Biochemist: The target is a bacterial DUF3703 domain-containing protein: MNHDDGSTLTARILEELTLSDLLVESGDLNLAFHHLERAHVLGQASTYQHTRIHWRMLKIAVKQHSAREIWGQIIRIIGASTKTPFGIYPKGNTGRADVWFFKTMPIPEDLQKILAGK

The starting nanobody is: QVQLVESGGGMVQPGGSLRLSCAASGFTSSSDDESWVRRAPGKGPEWVSVIRGSSGSTSYADSVEGRFTISRDNAKNTLYLQMNSLKPEDTALYYCARLPRGGIFDTDYWGQGTQVTVSS

Predicted starting complex, target first:
């Protein structure tokens, strides 16, 4: 549940968040969202990171004018802030509105290495 | 409101060194995470390095590890990137970024960038 311990995992989450932010500024919203999906996989065990990532997804959804994504992200912000502290989160879930809230998903190879401490 | 201003870029020959600075103004926290990102001509952005505000631990992209060093001076509110053994592949616009630890809703801050050109 630690949200900031200087670990490699936290550094990789920050990498994805930083890339997403820069891509939003250049208007590449789909690629920016992709980086948030990667961050979500890495950070969903941390209440702070999990909720923060959904907030950023919501901001992109607003720029995209996607009512489905906006509504989905509002629900997920509530879910992340209330359920993650008790370990209730679906591993590998990308966090997109079109993925079922509790669906577990295969974790990409490069993210598996990061989660394993590499 | 935080403003970030990068400086220290320029033209240098392969094998040379540069030191980038990122001065922050406004209210900042020593617990903020700070990073360098670069964008080479015709390519998407590439993360370069991060320094963690909480622990001071550093991390680097594989392409720069061993050659670049990130550091900060909290008294001067300035982030640095020491770049040694520069290669033409390091040619890019370099941005610093600051990720506040104050809240879920805080936005990241980043500057306009400083150009680094490595060319013979």
């Amino acid at each position: 549940m630690n949200h900031d311990d200087g670990s490699t995992l936290t550094a990789r989450i920050l990498e994805e968040l930083t890339l997403s932010d820069l891509l939003v500024e250049s208007g590449d919203l789909n690629l920016a969202f992709h980086h948030l999906e990667r961050a979500h996989v890495l950070g969903q065990a941390s209440t702070y990171q999990h909720t923060r990532i959904h907030w950023r997804m919501l901001k992109i959804a607003v720029k995209q004018h996607s009512a489905r994504e906006i509504w989905g992200q509002i629900i997920r912000i509530i879910g992340a802030s209330t359920k993650t502290p008790f370990g209730i989160y679906p591993k590998g879930n990308t966090g997109r509105a079109d993925v079922w809230f509790f669906k577990t998903m295969p974790i990409p190879e490069d993210l598996q290495k990061i989660l394993a401490g590499k | 409101q935080v403003q970030l201003v990068e400086s220290g870029g320029g033209m240098v020959q392969p094998g040379g060194s540069l030191r980038l600075s990122c001065a922050a103004s406004g209210f900042t926290s020593s617990s903020d995470d700070e990073s360098w990102v670069r964008r080479a001509p015709g390519k998407g952005p590439e993360w370069v390095s991060v320094i963690r505000g909480s622990s001071g631990s550093t991390s680097y992209a594989d392409s720069v590890e061993g050659r670049f060093t990130i550091s900060r001076d909290n008294a001067k509110n300035t982030l640095y990137l020491q770049m040694n053994s520069l290669k033409p592949e390091d040619t890019a616009l370099y941005y610093c970024a600051r990720l506040p630890r104050g809240g879920i809703f805080d936005t990241d801050y980043w500057g306009q960038g400083t150009q680094v050109t490595v060319s013979s």

Structural biologist: All structures and binding effects here are computed, not measured.

Biochemist: The first mutant is Gly103Asn/Asp108Met, numbered sequentially along the binder. Gly103 grazes target Tyr48, while Asp108 lies against target Asp21 and salt-bridges Arg56. What would you expect this to do to binding?

Structural biologist: Probably strengthen it greatly, so it becomes the template for further swaps. Met108 packs against target Thr18 and Asp21, and binder Asp106 gains salt bridges to target Arg52 and Arg56. Relieving repulsion from Asp21 plausibly helps, though neither swap is isolated.

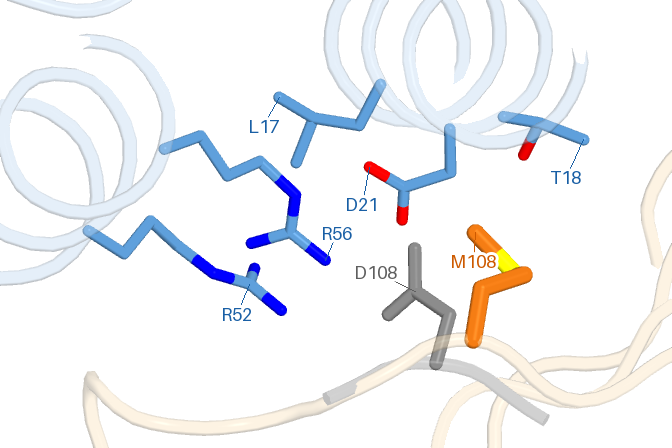
Asp108Met near target Thr18, Asp21 and Arg56, with the old side chain gray, the new orange and the target blue. Throughout, dashed lines are the polar contacts of just the one model drawn; some don't hold up in repeat predictions, and the text doesn't count them.

Biochemist: Binder Arg52 rests on target Thr10, and binder Ala97 skims target Thr18. What is the expected affinity change for Arg52Asn/Ala97Ser?

Structural biologist: A decrease. Asn52 only brushes target Asp4 and Thr10, and Ser97 still skims Thr18. Lost packing at Thr10 may be the cost.

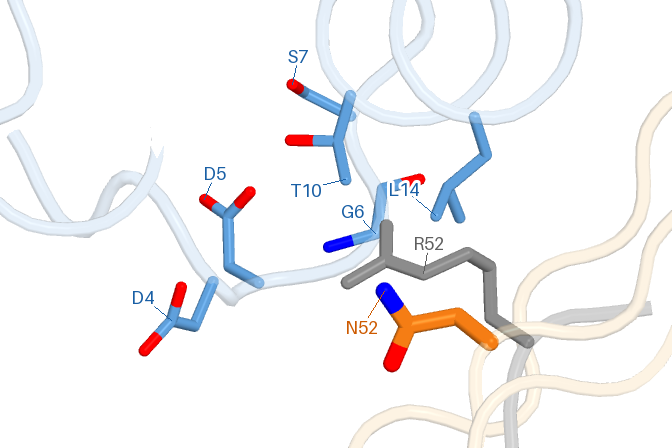
Arg52Asn near target Asp4 and Thr10.

Biochemist: Arg52Lys/Ile104Thr changes that Thr10 contact and binder Ile104, which sits against target Tyr48, Thr51 and Arg52. Is it bad news?

Structural biologist: No, the prediction is neutral, and the template stays. Lys52 shifts to target Leu14, while Thr104 keeps the same partners, so packing seems broadly preserved.

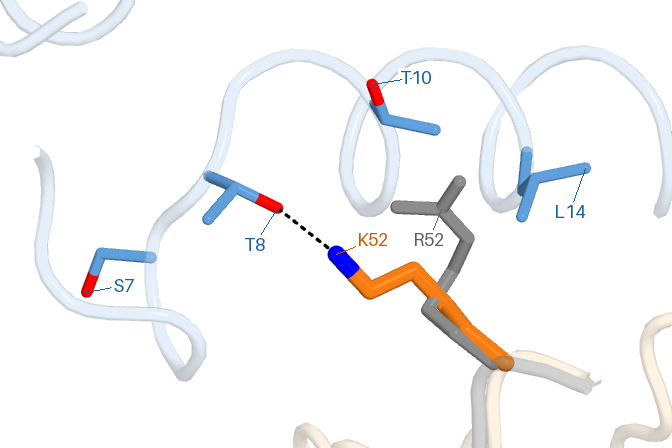
Arg52Lys near target Thr10 and Leu14.

Biochemist: Binder Arg101 has no steady partner, and Gly102 grazes target Tyr48, part of Ile104's patch. Is Arg101Ser/Gly102Ala/Ile104Pro likely to harm binding?

Structural biologist: No, it is likely beneficial, and becomes the template. Ser101 makes a backbone hydrogen bond to Tyr48, Pro104 keeps the patch, and binder Phe105 adds contacts with target Thr51 and Trp55, although binder Asp106 loses its salt bridges. Together, the swaps may settle this loop, CDR3, into a better-fitting shape.

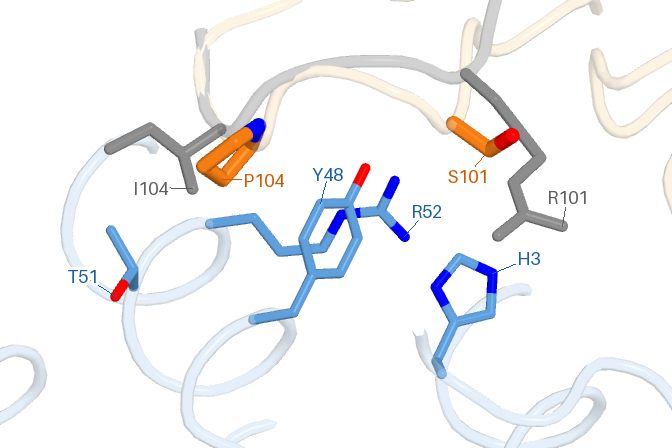
Ile104Pro and Arg101Ser near target Tyr48, Thr51 and Arg52.

Biochemist: True or false: Arg52Asn/Ser101Tyr, replacing the partners of target Thr10 and Tyr48, binds less tightly than the template.

Structural biologist: True, it is predicted to bind far less tightly. No reliable pose emerges, so contacts cannot explain why.

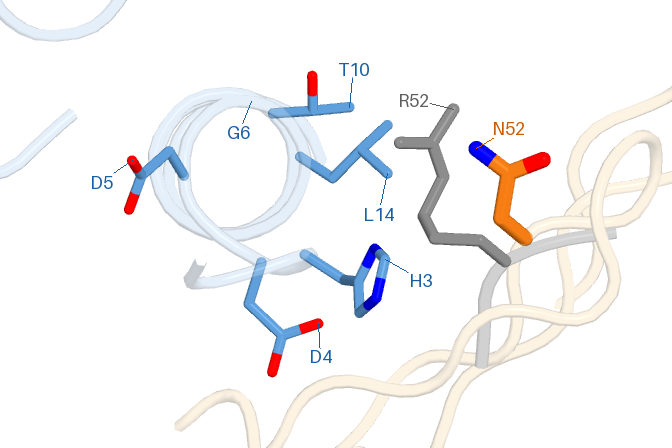
Arg52Asn near target Thr10 and Leu14.

Biochemist: Arg52Ser/Pro104Ile/Met108Asp alters the contacts with target Thr10, the Tyr48 patch, and Thr18 and Asp21, respectively. What should that do to binding?

Structural biologist: Probably weaken it greatly. Ile104 holds the patch, but Ser52 merely brushes target Thr10 and Leu14. Asp108 bridges to target Arg56 again, yet returns a negative charge beside Asp21, a plausible contributor.

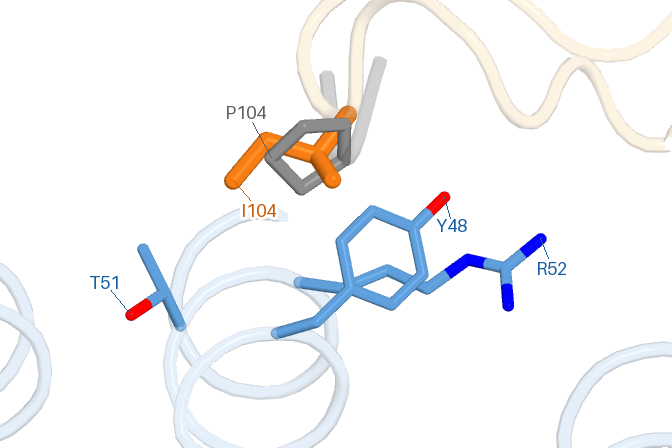
Pro104Ile near target Tyr48, Thr51 and Arg52.

Biochemist: Binder Ser54 has no stable contact, and Leu99 lightly touches target Leu14, Leu17, Arg52 and Arg56. What affinity change is expected for Ser54Tyr/Leu99Tyr?

Structural biologist: A decrease. Tyr54 reaches target Asn2 and Asp5, while Tyr99 packs against target Leu14 and Thr18, hydrogen-bonding to the latter. These added contacts leave the loss unexplained.

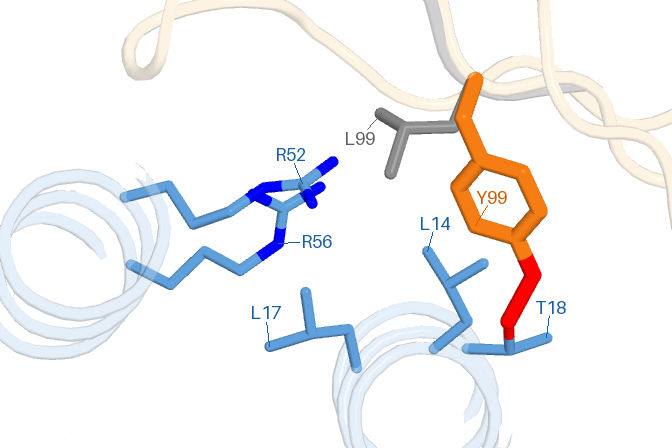
Leu99Tyr near target Leu14 and Thr18.

Biochemist: Is Arg52Ile/Ser101Thr, again replacing the partners of target Thr10 and Tyr48, bad news?

Structural biologist: No, predicted binding is about equal, and the template stays. Ile52 lies against target Ser7, Thr10 and Ala11, and Thr101 keeps the backbone bond. Isoleucine's packing may substitute for arginine's, while threonine resembles serine.

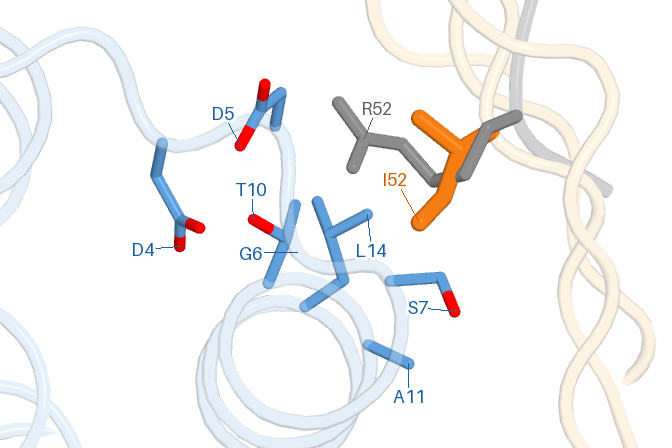
Arg52Ile near target Ser7, Thr10 and Ala11.

Biochemist: Arg52Lys/Pro100Tyr/Ser101Leu changes those same positions plus binder Pro100, which skims target Tyr48 and Arg52. Is it likely to be harmful?

Structural biologist: Yes, likely very harmful. Lys52 retains target Thr10, but Tyr100 and Leu101 find no steady partners, and binder Pro104 loses target Tyr48 and Thr51. The bulkier residues may unseat the loop.

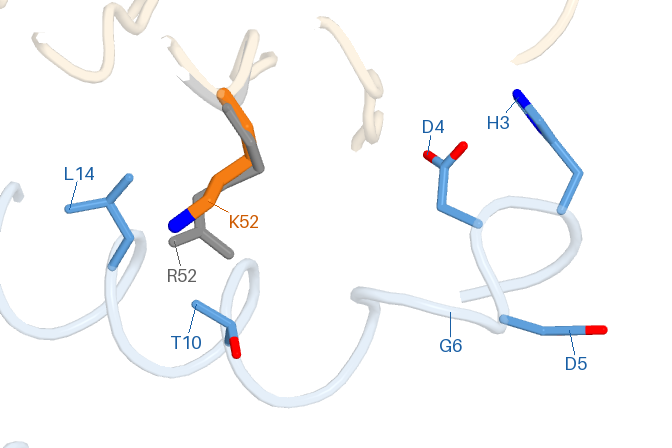
Arg52Lys near target Thr10 and Leu14.

Biochemist: Binder Arg52 rests on target Thr10, and binder Asn103 grazes target Tyr48. True or false: Arg52Asp/Asn103Gly binds less tightly.

Structural biologist: True, as modelled. Asp52 hardly reaches Thr10, and Gly103 gains a backbone bond to Tyr48 while binder Ser101 loses its own. Poorer packing or a looser loop could be responsible.

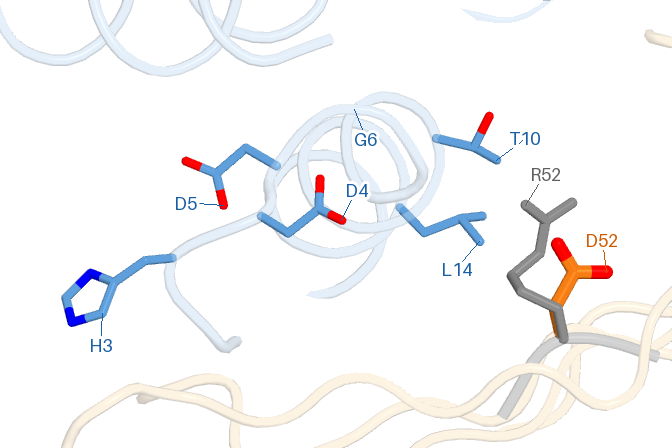
Arg52Asp near target Asp4, Asp5 and Thr10.

Biochemist: Binder Ser55 lacks a steady partner, and Leu99 brushes target Leu14, Leu17, Arg52 and Arg56. What would Ser55Ala/Leu99Lys do to binding?

Structural biologist: Probably weaken it severely. Lysine near those arginines might be repelled, but there is no trustworthy pose to support that guess.

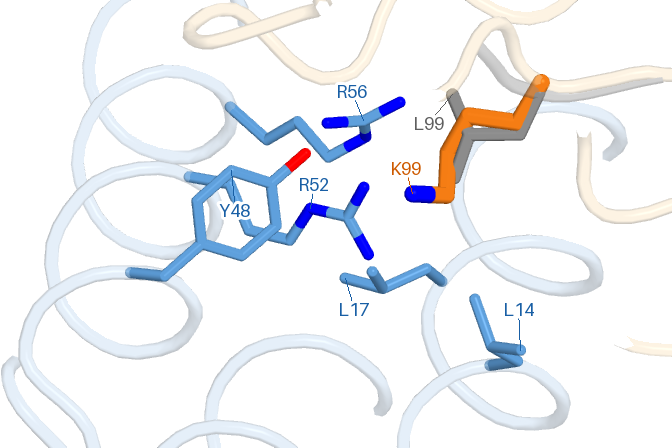
Leu99Lys laid onto the earlier design's pose, near target Arg52 and Arg56.

Biochemist: Binder Asp33 lies on target Leu14, and binder Ser101 bonds to target Tyr48. What is the expected affinity change for Asp33Ile/Ser101Trp?

Structural biologist: A large decrease. Ile33 keeps Leu14, but Trp101 trades the Tyr48 bond for one to target Arg52 and packs against target Thr10, Leu14 and Gln49. Accommodating that ring may distort the loop.

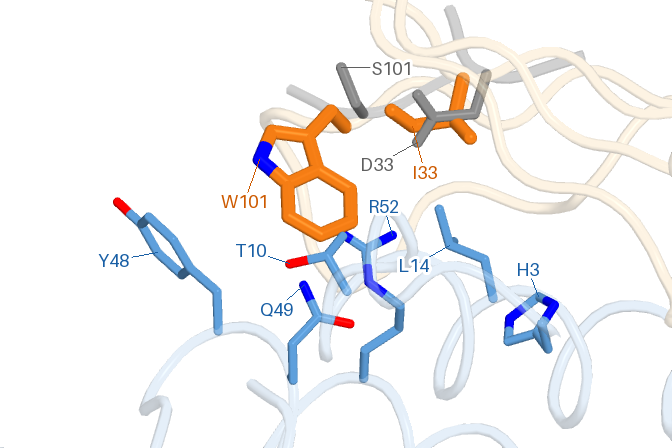
Ser101Trp and Asp33Ile near target Leu14, Tyr48 and Arg52.

Biochemist: Binder Asp106 and Thr107 only just reach target Arg56 and Lys59, respectively. Is Asp106Glu/Thr107Asp bad news?

Structural biologist: No, good news: predicted binding rises, making this the template. Glu106 forms a backbone hydrogen bond to Arg56, and Asp107 salt-bridges Lys59. Binder Met108 adds target Leu17, and binder Trp110 hydrogen-bonds to target Asp21. The acidic pair probably suits this basic patch.

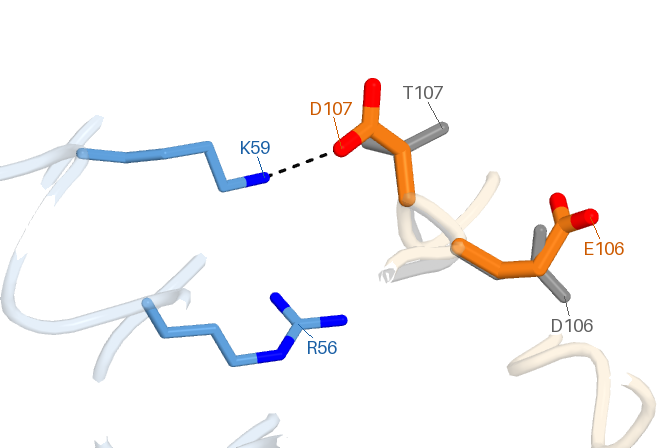
Thr107Asp and Asp106Glu near target Arg56 and Lys59.

Biochemist: Binder Asp33 touches target Leu14, and binder Ser59 hydrogen-bonds to target Arg12. Is Asp33Leu/Ser59Phe likely to hurt binding?

Structural biologist: Yes, likely by a lot. Leu33 meets target Thr10 and Leu14, and Phe59 covers target His3, Thr8, Ala11 and Arg12. However, serine's hydrogen bond disappears, and binder Trp47, Arg52 and Glu106 lose contacts, suggesting that the added bulk shifts the interface.

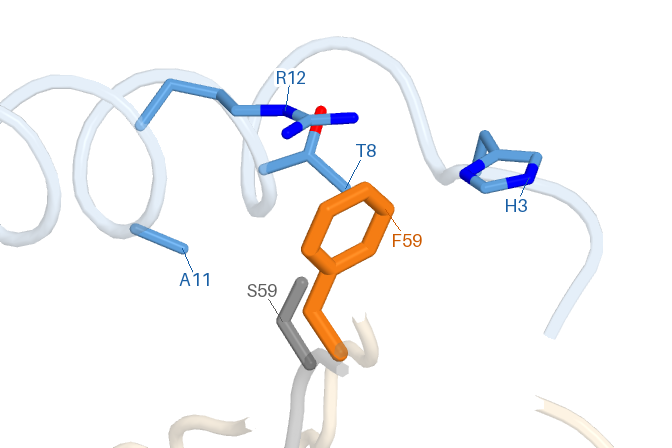
Ser59Phe near target His3, Thr8, Ala11 and Arg12.

Biochemist: Binder Ser101 bonds to target Tyr48, and binder Met108 spans target Leu17, Thr18 and Asp21. True or false: Ser101Thr/Met108Pro binds less tightly.

Structural biologist: True, by prediction. Thr101 keeps its bond, but Pro108 reaches only Asp21, and binder Glu106 and Trp110 lose hydrogen bonds. Since Thr101 also appears in a neutral mutant, proline is the likelier culprit.

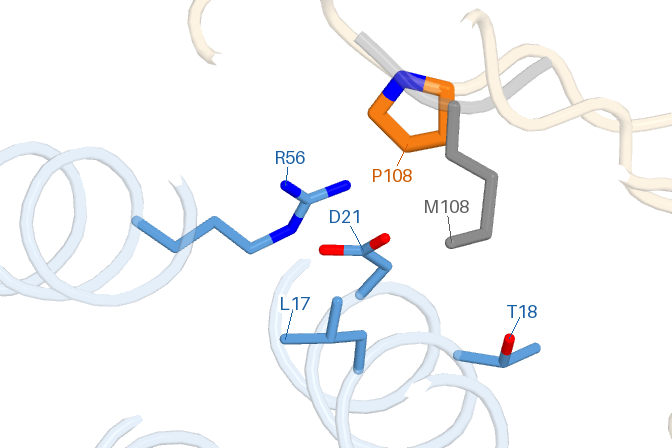
Met108Pro near target Leu17, Thr18 and Asp21.

Biochemist: What would you expect Arg52Tyr/Ser101Lys, at the contacts with target Thr10 and Tyr48, to do to binding?

Structural biologist: Probably weaken it sharply. Both contacts survive and Tyr52 adds target Leu14, while binder Leu99 loses the packing it has against target Arg52 in this template. That hardly explains so large a drop.

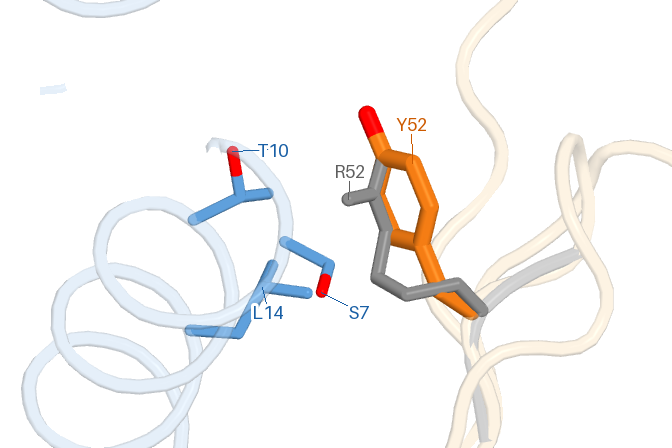
Arg52Tyr near target Thr10 and Leu14.

Biochemist: Binder Pro100 skims target Tyr48 and Arg52, beside Ser101's bond. What affinity change is expected for Pro100Tyr/Ser101Lys?

Structural biologist: A decrease. Neither new residue holds a steady contact, and binder Glu106 engages Tyr48 instead, suggesting a less favorable loop arrangement.

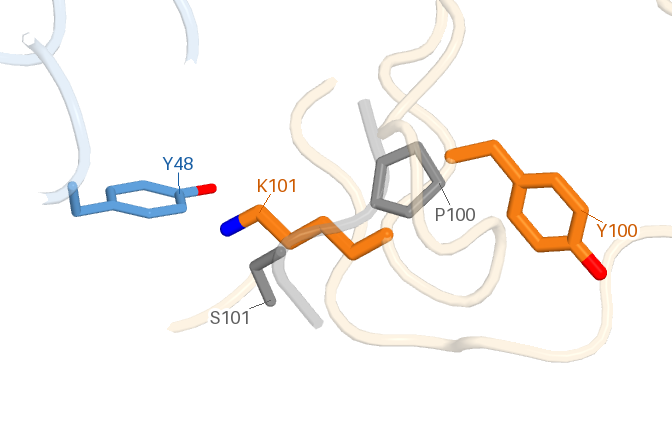
Ser101Lys and Pro100Tyr near target Tyr48.

Biochemist: Binder Leu99 leans on target Arg52, and binder Pro104 on target Tyr48, Thr51 and Arg52. Is Leu99Asn/Pro104Trp bad news?

Structural biologist: Yes, predicted binding suffers. Trp104 adds target Trp55, but Asn99 makes only glancing contacts, and binder Phe105 loses Thr51. Losing leucine's packing or crowding the loop may outweigh the gain.

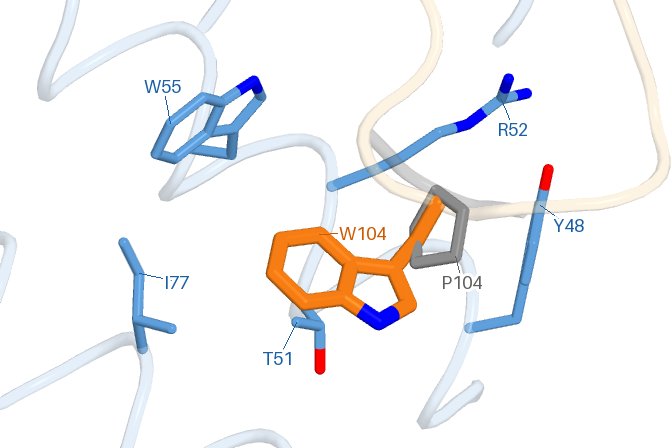
Pro104Trp near target Tyr48, Thr51, Arg52 and Trp55.

Biochemist: Binder Ala102 grazes target Tyr48, within Pro104's patch. Is Ala102Glu/Pro104Phe likely to be harmful?

Structural biologist: Yes, likely harmful. Phe104 keeps the patch, but Glu102 has no stable partner, and binder Ser101 and Asn103 both lose backbone bonds to Tyr48. Loop shape may matter more than added surface.

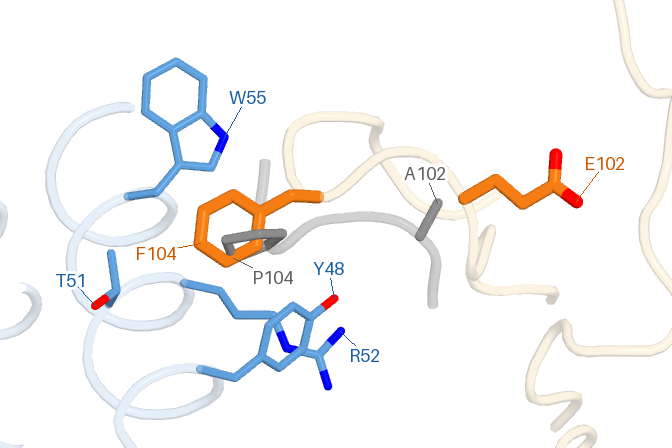
Pro104Phe and Ala102Glu near target Tyr48, Thr51 and Arg52.

Biochemist: Which design comes out best?

Structural biologist: The template carrying Arg101Ser/Gly102Ala/Gly103Asn/Ile104Pro/Asp106Glu/Thr107Asp/Asp108Met, all in CDR3. It is predicted to bind far better than the start, with moderate confidence in the interface: QVQLVESGGGMVQPGGSLRLSCAASGFTSSSDDESWVRRAPGKGPEWVSVIRGSSGSTSYADSVEGRFTISRDNAKNTLYLQMNSLKPEDTALYYCARLPSANPFEDMYWGQGTQVTVSS

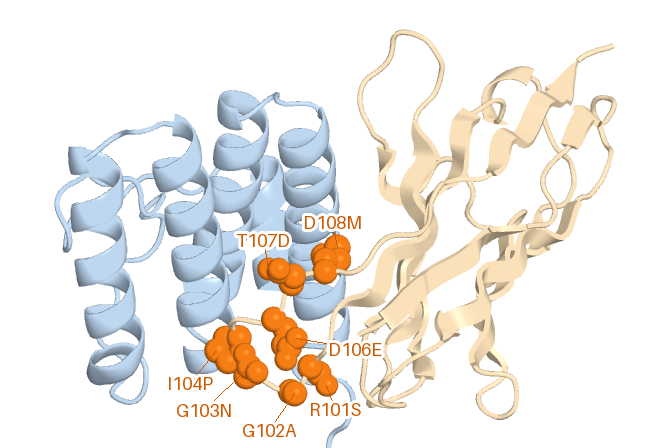
The final complex, with the target pale blue, the binder pale orange and side chains differing from the start as orange spheres.

Biochemist: So what does this target want from a binder?

Structural biologist: The predictions favor hydrophobic framework residues, binder Val37, Pro45, Trp47 and Trp110, along the target helix bearing Thr18, Leu19 and Leu22. Beside target Asp21, they favor an uncharged, flexible side chain like binder Met108. Around target Tyr48 through Trp55, they favor serine or threonine at binder position 101, with compact Pro104 and aromatic Phe105. Acids at binder positions 106 and 107 suit target Arg56 and Lys59.

They disfavor aspartate or proline at binder position 108, bulk at 100 and 101, aromatics at 104, short polar residues at 52, and replacing Asp33 or Leu99. Because every mutant combines swaps, each of these preferences remains an inference.